# Shaping a minibinder against a nucleotidyltransferase family protein

A tryptophan, set in a loop between a proline and a lysine, is the landmark of this site on a nucleotidyltransferase family protein from Azonexaceae. A helical minibinder of 65 residues was varied against it.

Target sequence: MKAPSERVAYGLPLSDLKRILAVLAQEPAIRRVILFGSRAKWNFRNGSDIDLCLEAPALDPGKVSRLASDLDDLLLPWKIDLILRHEIQHPGLVDHIQRVGIPLVIGMAAAQ

Starting binder: SNAEQFKKLEGLSMDELYAIQDEVFNQAVAAIQAGKSEREIRRLRQIHDDMMDFRRSVAARRAAQ

Backbone model:
């Protein structure tokens, strides 16, 4: 049976968002995942990027590349951009995330 | 490259460029739903990413007049 009224969060099917968060939940060094960019501002199109800021001060930078690869392998239609909060040098981006960033519940995938 | 194919679109309105961008995204979604190969899905995602970059560059060039 098709689900024409699939639940949606931030313009994303909830099932796809759960898959993204499940990948990130595998890394215990991630304390928070913060959605930012056009989806956080509610100024997006269906194909807009998914911009995620990771609060993960203990995360090895090499593992960010691994997470990005795992997300890409989900074969979702969106580009998913990951940045580490503590590596952001642009003050305007920090201000944007502080003003409009939306914390995502990592355990959402575990609750299924 | 996709940039050369997009040159034909340089004169379109921003609304028309957005509509093309949306259509390419819909093709990627449709390919996923149809169970197309990983290669085809990645191809369509790349076309969509390149179209977004092209649209943004058109917007930037027009704003810099």
């Amino acid at each position: 049976m098709k689900a024409p009224s699939e639940r949606v969060a931030y313009g994303l099917p909830l099932s796809d968002l759960k898959r993204i968060l499940a990948v990130l939940a595998q890394e215990p060094a991630i304390r928070r995942v913060i959605l930012f960019g056009s989806r956080a501002k509610w100024n997006f199109r269906n194909g807009s990027d998914i911009d995620l800021c990771l609060e993960a001060p203990a995360l090895d930078p090499g593992k960010v590349s691994r997470l990005a690869s795992d997300l890409d392998d989900l074969l979702l239609p969106w580009k998913i951009d990951l940045i580490l909060r503590h590596e952001i040098q642009h003050p305007g981006l920090v201000d944007h995330i502080q003003r409009v960033g939306i914390p995502l519940v990592i355990g959402m995938a575990a609750a299924q | 490259s996709n940039a050369e194919q997009f040159k034909k679109l340089e004169g379109l309105s921003m609304d028309e460029l957005y509509a093309i961008q949306d259509e390419v995204f819909n093709q990627a979604v449709a390919a996923i739903q149809a169970g197309k190969s990983e290669r085809e899905i990645r191809r369509l995602r790349q076309i969509h990413d390149d179209m977004m970059d092209f649209r943004r560059s058109v917007a930037a060039r027009r704003a810099a007049q």

All structures and binding outcomes here were computed, and none was measured. Each step made substitutions in the parent sequence, the best design up to that point. The binder's second and third helices faced target loop residues R45–G47 and L75–K79, along with the helical pair D72 and D73.

## Step 1: Y18F and D22F

Binder Y18 lay against target R45, and binder D22 formed a salt bridge with the same arginine. With phenylalanine at both positions, predicted binding was greatly reduced. No reliable pose emerged; losing the arginine's acidic partner was a plausible cause, though untested alone.

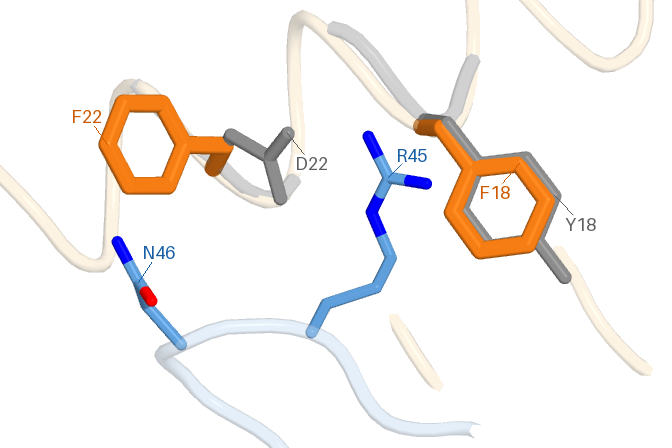
Y18F and D22F overlaid on the parent's pose near target R45 and N46, with old side chains gray, new ones orange and target residues blue. Only one of the repeated predictions is pictured each time, with dashes for its possible hydrogen bonds; only those that persist from model to model count as bonds in the text.

## Step 2: I32L and R42H

Binder I32 touched target L76 and P77, while binder R42 paired with target D72 and D73 and rested on L75. The variant ranked far worse and could not be placed with confidence. Histidine, shorter and mostly neutral, may have been a poor partner for the aspartates.

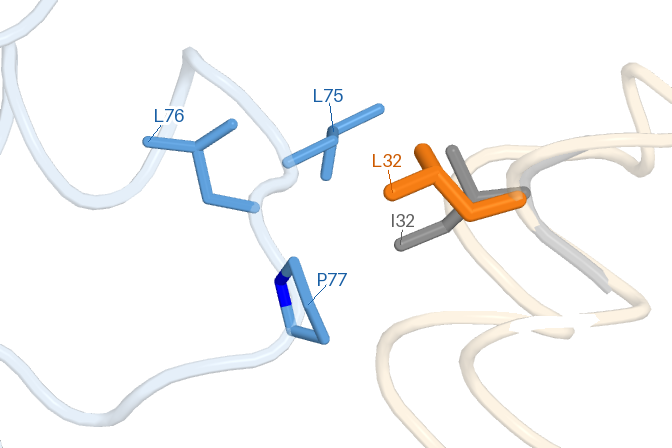
I32L superimposed on the parent's pose, beside target L75, L76 and P77.

## Step 3: F25D and A28L

Binder F25 covered target N46, G47, P77 and W78, whereas binder A28 only grazed P77. The predicted effect was strongly negative, leaving the pose uncertain. A small carboxylate probably could not replace the ring, although the bulkier leucine may also have interfered.

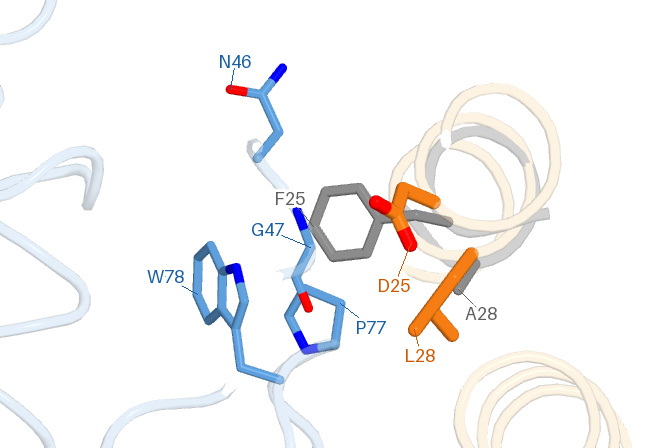
F25D and A28L laid onto the parent's pose, with target N46, G47, P77 and W78.

## Step 4: Y18E

Glutamate replaced the binder tyrosine that leaned on target R45. This design ranked worse, even though E18 kept the contact and added a salt bridge, and binder D49 reached target K79. An aromatic face may have suited the flat guanidinium group better than another acid close to binder D22.

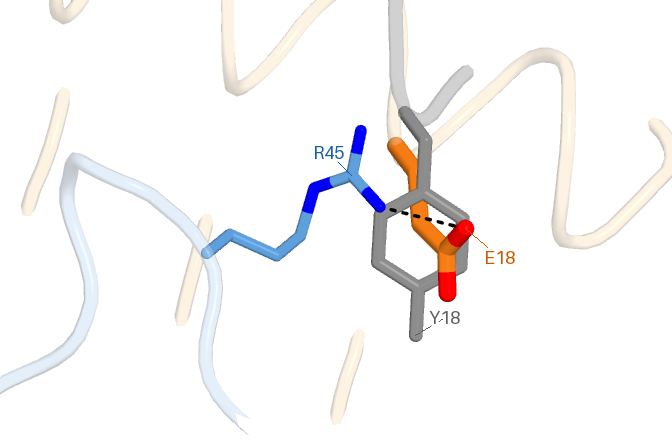
Y18E next to target R45.

## Step 5: R42K and M52L

Binder R42 bridged the target's aspartate pair, and binder M52 brushed target G47 and D49. The variant underperformed badly in silico. K42 nevertheless kept the salt bridges and the L75 contact, L52 lost steady contact, and binder D49 paired with target K79. These contacts did not explain so large a drop.

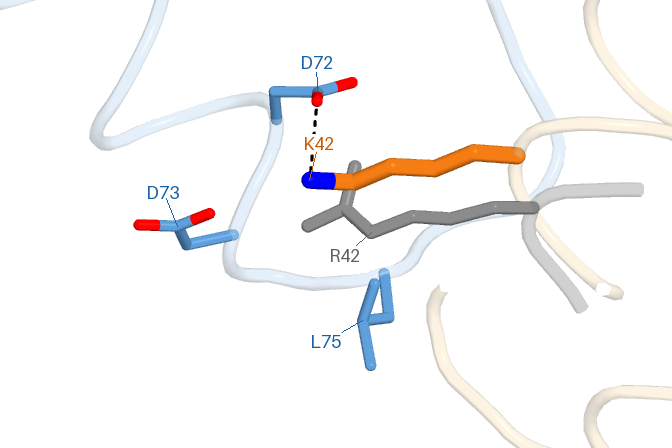
R42K facing target D72, D73 and L75.

## Step 6: F25R and I32S

Binder F25 and I32 both met target P77, with F25 also reaching W78 and I32 reaching L76. Their replacement was predicted to destabilize the complex severely, and no dependable pose was found. Polar groups were probably ill suited to this largely nonpolar stretch.

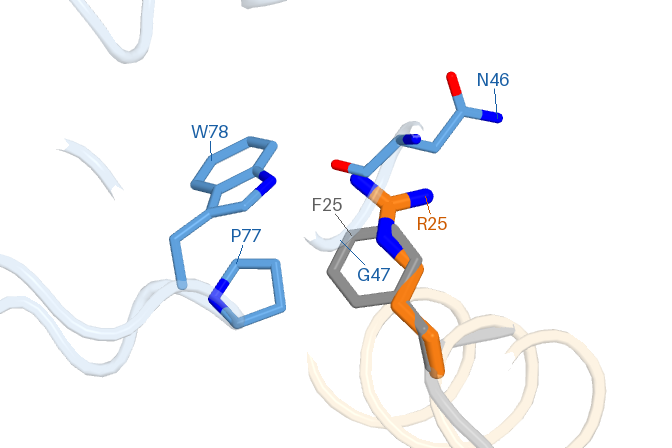
F25R overlaid on the parent's pose, among target N46, G47, P77 and W78.

## Step 7: Y18W and R45M

Binder Y18 contacted target R45. The binder's own R45 paired with target D72, hydrogen-bonded to the L76 backbone and touched P77. Predicted binding fell sharply, and the pose was unresolved. Methionine could supply neither polar interaction, a likely cost, but the tryptophan's share was unknown.

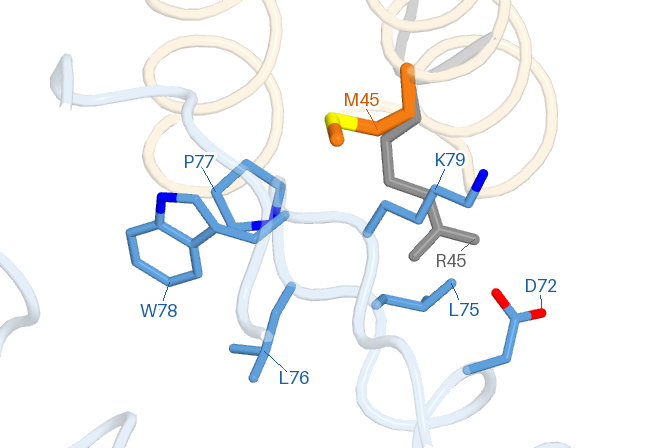
R45M placed on the parent's pose, near target D72 and L75–K79.

## Step 8: I32V and M52E

Binder I32 sat against target L76 and P77, and binder M52 lightly touched target G47 and D49. The pair underperformed in silico. V32 merely skimmed target L75 and P77, and E52 held no lasting contact, although binder D49 gained a salt bridge to target K79. Looser packing, or an acid near target D49, could have been responsible.

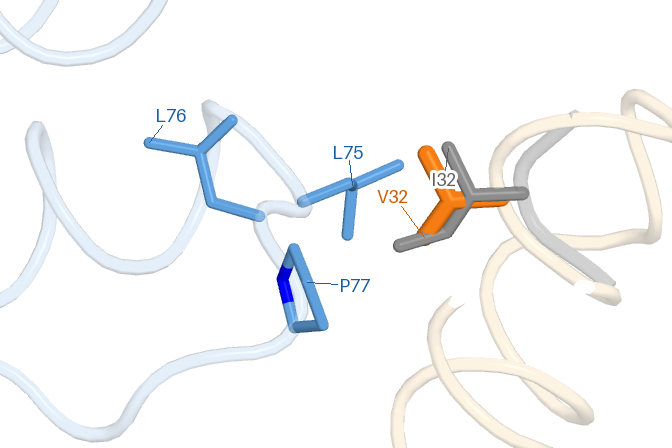
I32V beside target L75, L76 and P77.

## Step 9: Q27R

Binder Q27, in the second helix, had no persistent contact with the target. Arginine improved predicted binding, and Q27R entered the parent sequence. R27 also stayed clear of the target, while binder D49 came to rest on target K79. Losing variants had gained that contact too, so the benefit remained unexplained.

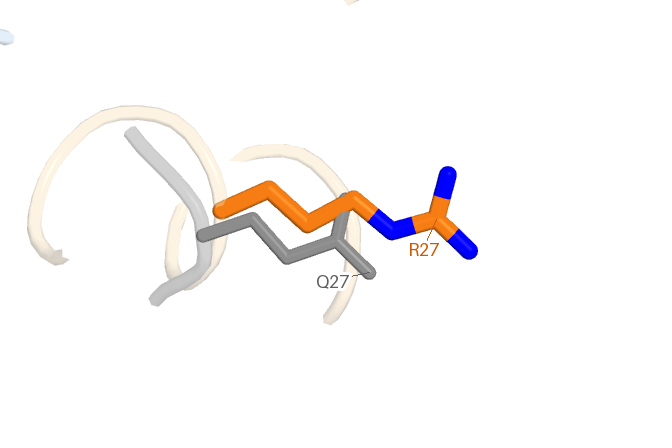
Q27R, with no target residue near enough to be drawn.

## Step 10: R42F

This substitution removed the binder arginine that engaged target D72, D73 and L75. The design ranked far worse. F42 lay against D72 and L75 without any salt bridge, and binder R45 lost its hydrogen bond to the target L76 backbone. Charge apparently mattered here, though step 5 showed that keeping it was no guarantee.

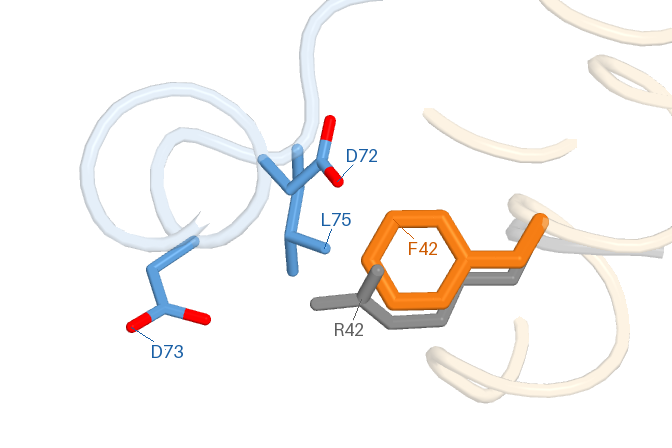
R42F against target D72, D73 and L75.

## Step 11: F25T and R45I

Binder F25 spanned both target loops, and binder R45 held target D72 and the L76 backbone while touching P77. The predicted effect was heavily negative, with no trustworthy pose. Short, β-branched side chains probably lacked the reach of the originals, but their effects could not be separated.

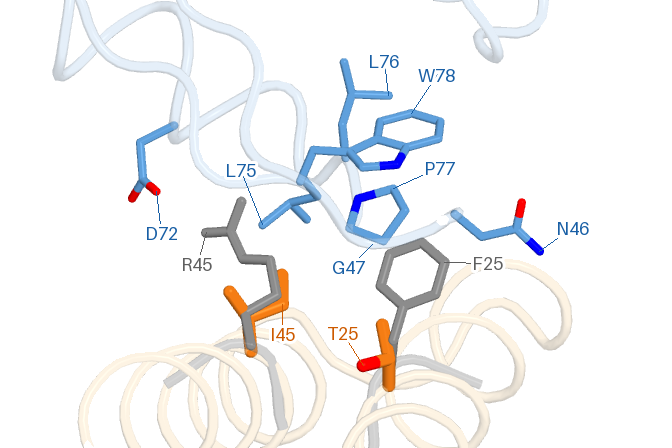
F25T and R45I superimposed on the parent's pose, with target N46, G47, D72 and L75–W78.

## Step 12: Y18F and E38P

Binder Y18 rested on target R45; binder E38 touched target L75 but lay close to the like charge of D73. The variant outperformed the parent sequence in silico, and both substitutions were kept. F18 and P38 preserved the packing. Proline may have relieved repulsion, and it is often tolerated at the start of a helix. Y18F was evidently acceptable, pointing to D22F as the likelier problem in step 1.

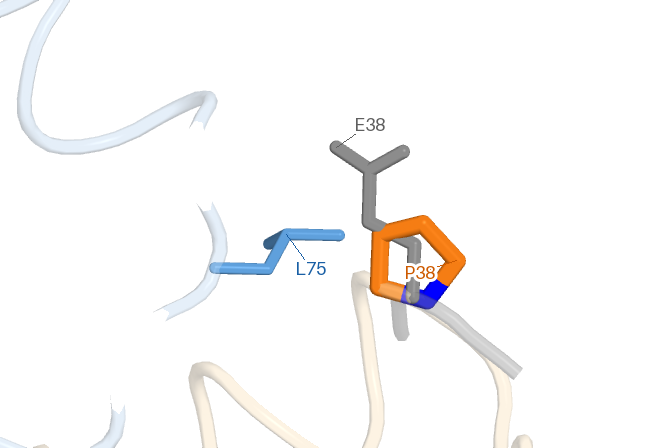
E38P beside target L75.

## Step 13: F18Y and Q33E

Binder F18 lay on target R45, and binder Q33 had no stable target partner. Predicted binding was essentially unchanged, so the parent sequence stood. Y18 made the same contact and E33 found none. The hydroxyl seemed to matter little, suggesting that E38P had supplied the previous gain.

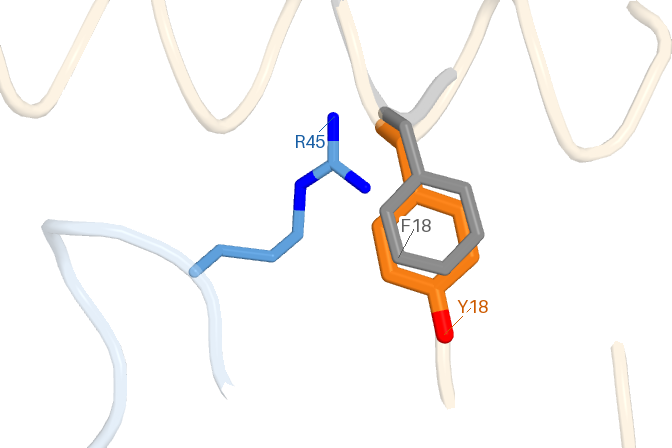
F18Y alongside target R45.

## Step 14: R45V

Binder R45 linked target D72, the L76 backbone and P77. Valine was predicted to destabilize the complex greatly. It made only glancing contact with L76 and P77, and the pose shifted. This single substitution suggested that the arginine's length and polar tip anchored the binder, consistent with steps 7 and 11.

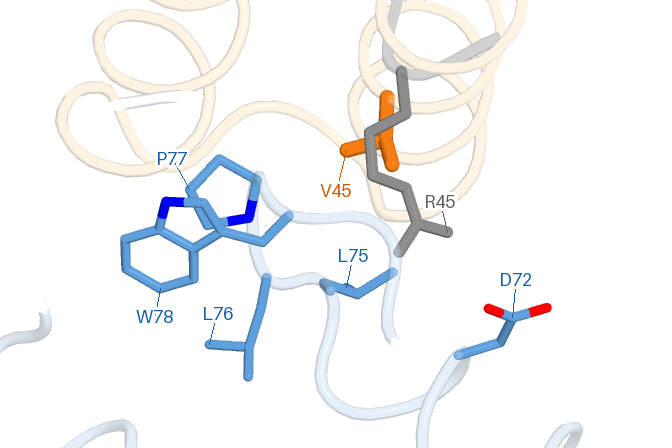
R45V near target D72 and L75–W78.

## Step 15: F25Y and R42G

Binder F25 nestled among target N46, G47, P77 and W78, while binder R42 paired with D72 and D73. The variant ranked much worse and had no well-defined pose. Glycine removed the charged side chain and may have weakened the helix, so tyrosine could not be judged independently.

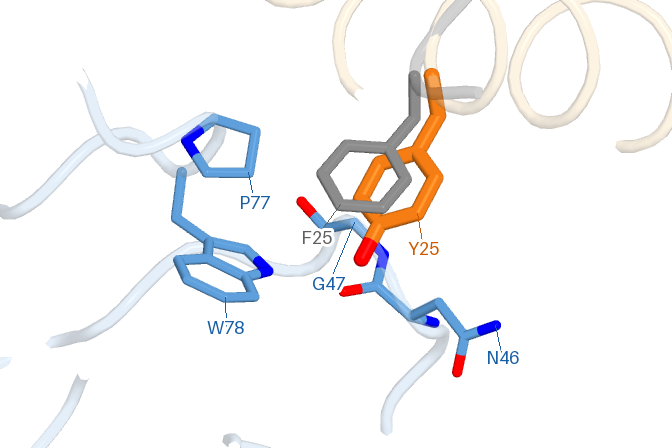
F25Y overlaid on the parent's pose, with target N46, G47, P77 and W78.

## Step 16: D49F and R56K

Binder D49 touched target K79 but sat near the target's own D49, which binder R56 scarcely reached. The predicted effect was positive, and both substitutions joined the parent sequence. F49 settled against target W78 and K79, and K56 formed a salt bridge with target D49.

Elsewhere, binder I41 met target L75, binder H48 hydrogen-bonded to the G47 backbone, and binder D53 paired with K79. Binder R42 gave up its bridge to D72, and binder R45 its packing on P77. Trading repulsion for aromatic packing and a charge pair probably outweighed these losses, though neither substitution was tested alone.

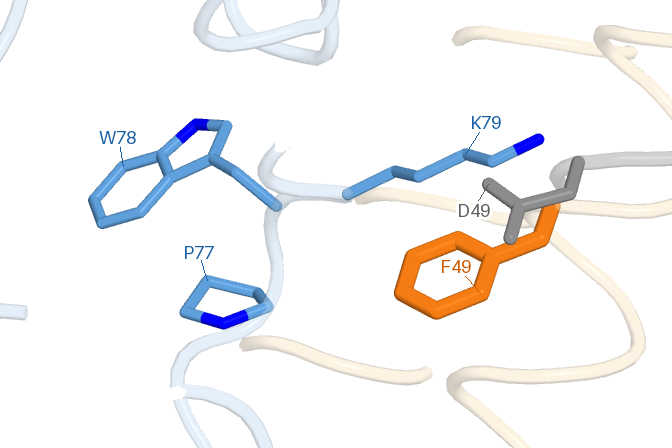
D49F beside target P77, W78 and K79.

## Step 17: I32E and D53N

Binder I32 contacted target P77, and binder D53 formed a salt bridge with target K79. Predicted binding was markedly reduced, and the binder's placement became uncertain. Putting a charge on a nonpolar patch, neutralizing the lysine's partner, or both could have accounted for this.

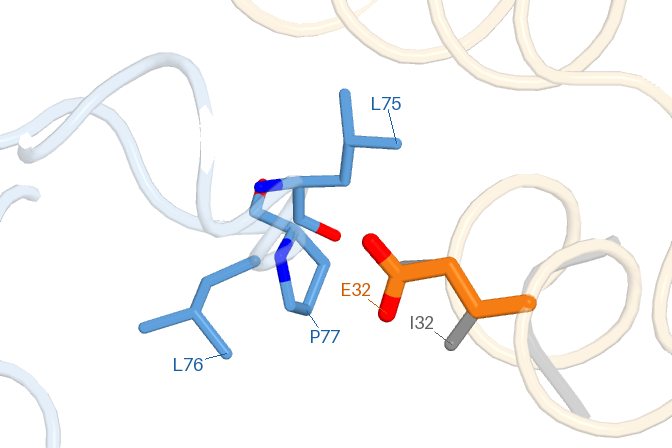
I32E laid onto the parent's pose, near target L75, L76 and P77.

## Step 18: F18Y and H48F

Binder F18 touched target R45; binder H48 lay on target G47 and hydrogen-bonded to the G47 and P77 backbones. The variant ranked about level with the parent sequence and was not adopted. Both new rings kept the packing, but F48 lacked the hydrogen bonds, which may therefore have contributed little net benefit.

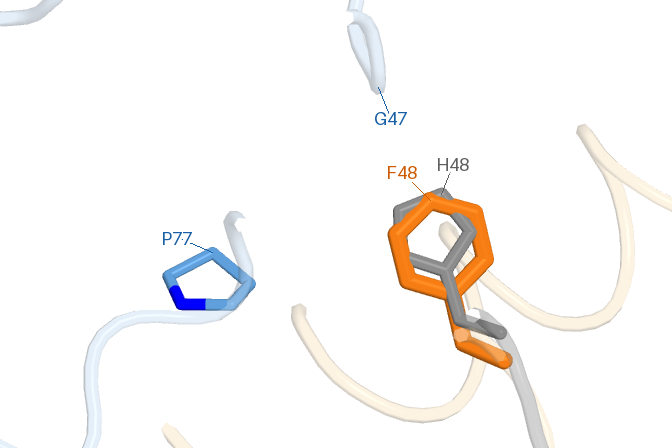
H48F next to target G47 and P77.

## The final design

The best design, from step 16, carried Y18F, Q27R, E38P, D49F and R56K. It ranked far better than the start, and its interface was predicted with confidence.

Final binder: SNAEQFKKLEGLSMDELFAIQDEVFNRAVAAIQAGKSPREIRRLRQIHFDMMDFRKSVAARRAAQ

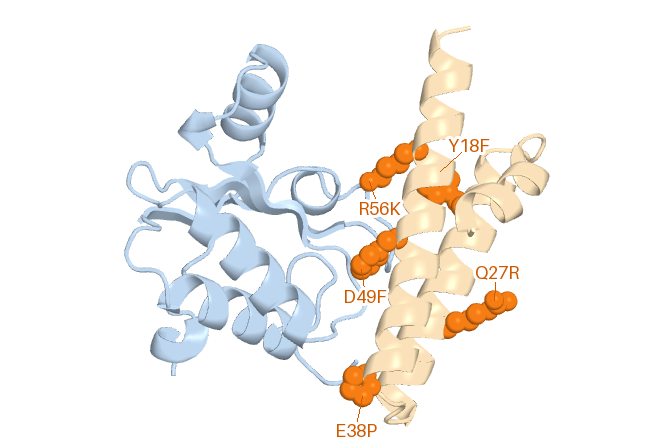
The final complex, with the target pale blue, the binder pale orange and side chains that differ from the start as orange spheres.

## What the target wants from a binder

The predictions favored arginine at binder positions 42 and 45, facing target D72, D73 and the L75–L76 segment. Single substitutions to nonpolar residues were very costly at both.

Around target P77 and W78, they favored nonpolar packing from binder F25, I32 and F49, although these positions were only varied alongside others. Target R45 was best served by phenylalanine or tyrosine at binder position 18, with D22 as its charge partner. Binder D53 and K56 complemented target K79 and D49 in the best design. Binder position 48 appeared to accept histidine or phenylalanine, and R27 helped for no evident reason.

The modelled results argued against shortening or neutralizing the two interface arginines, putting polar groups at binder positions 25 and 32, and trading the ring at 18 for an acid. They also suggested avoiding acids at binder positions 38 and 49, close to the target's aspartates.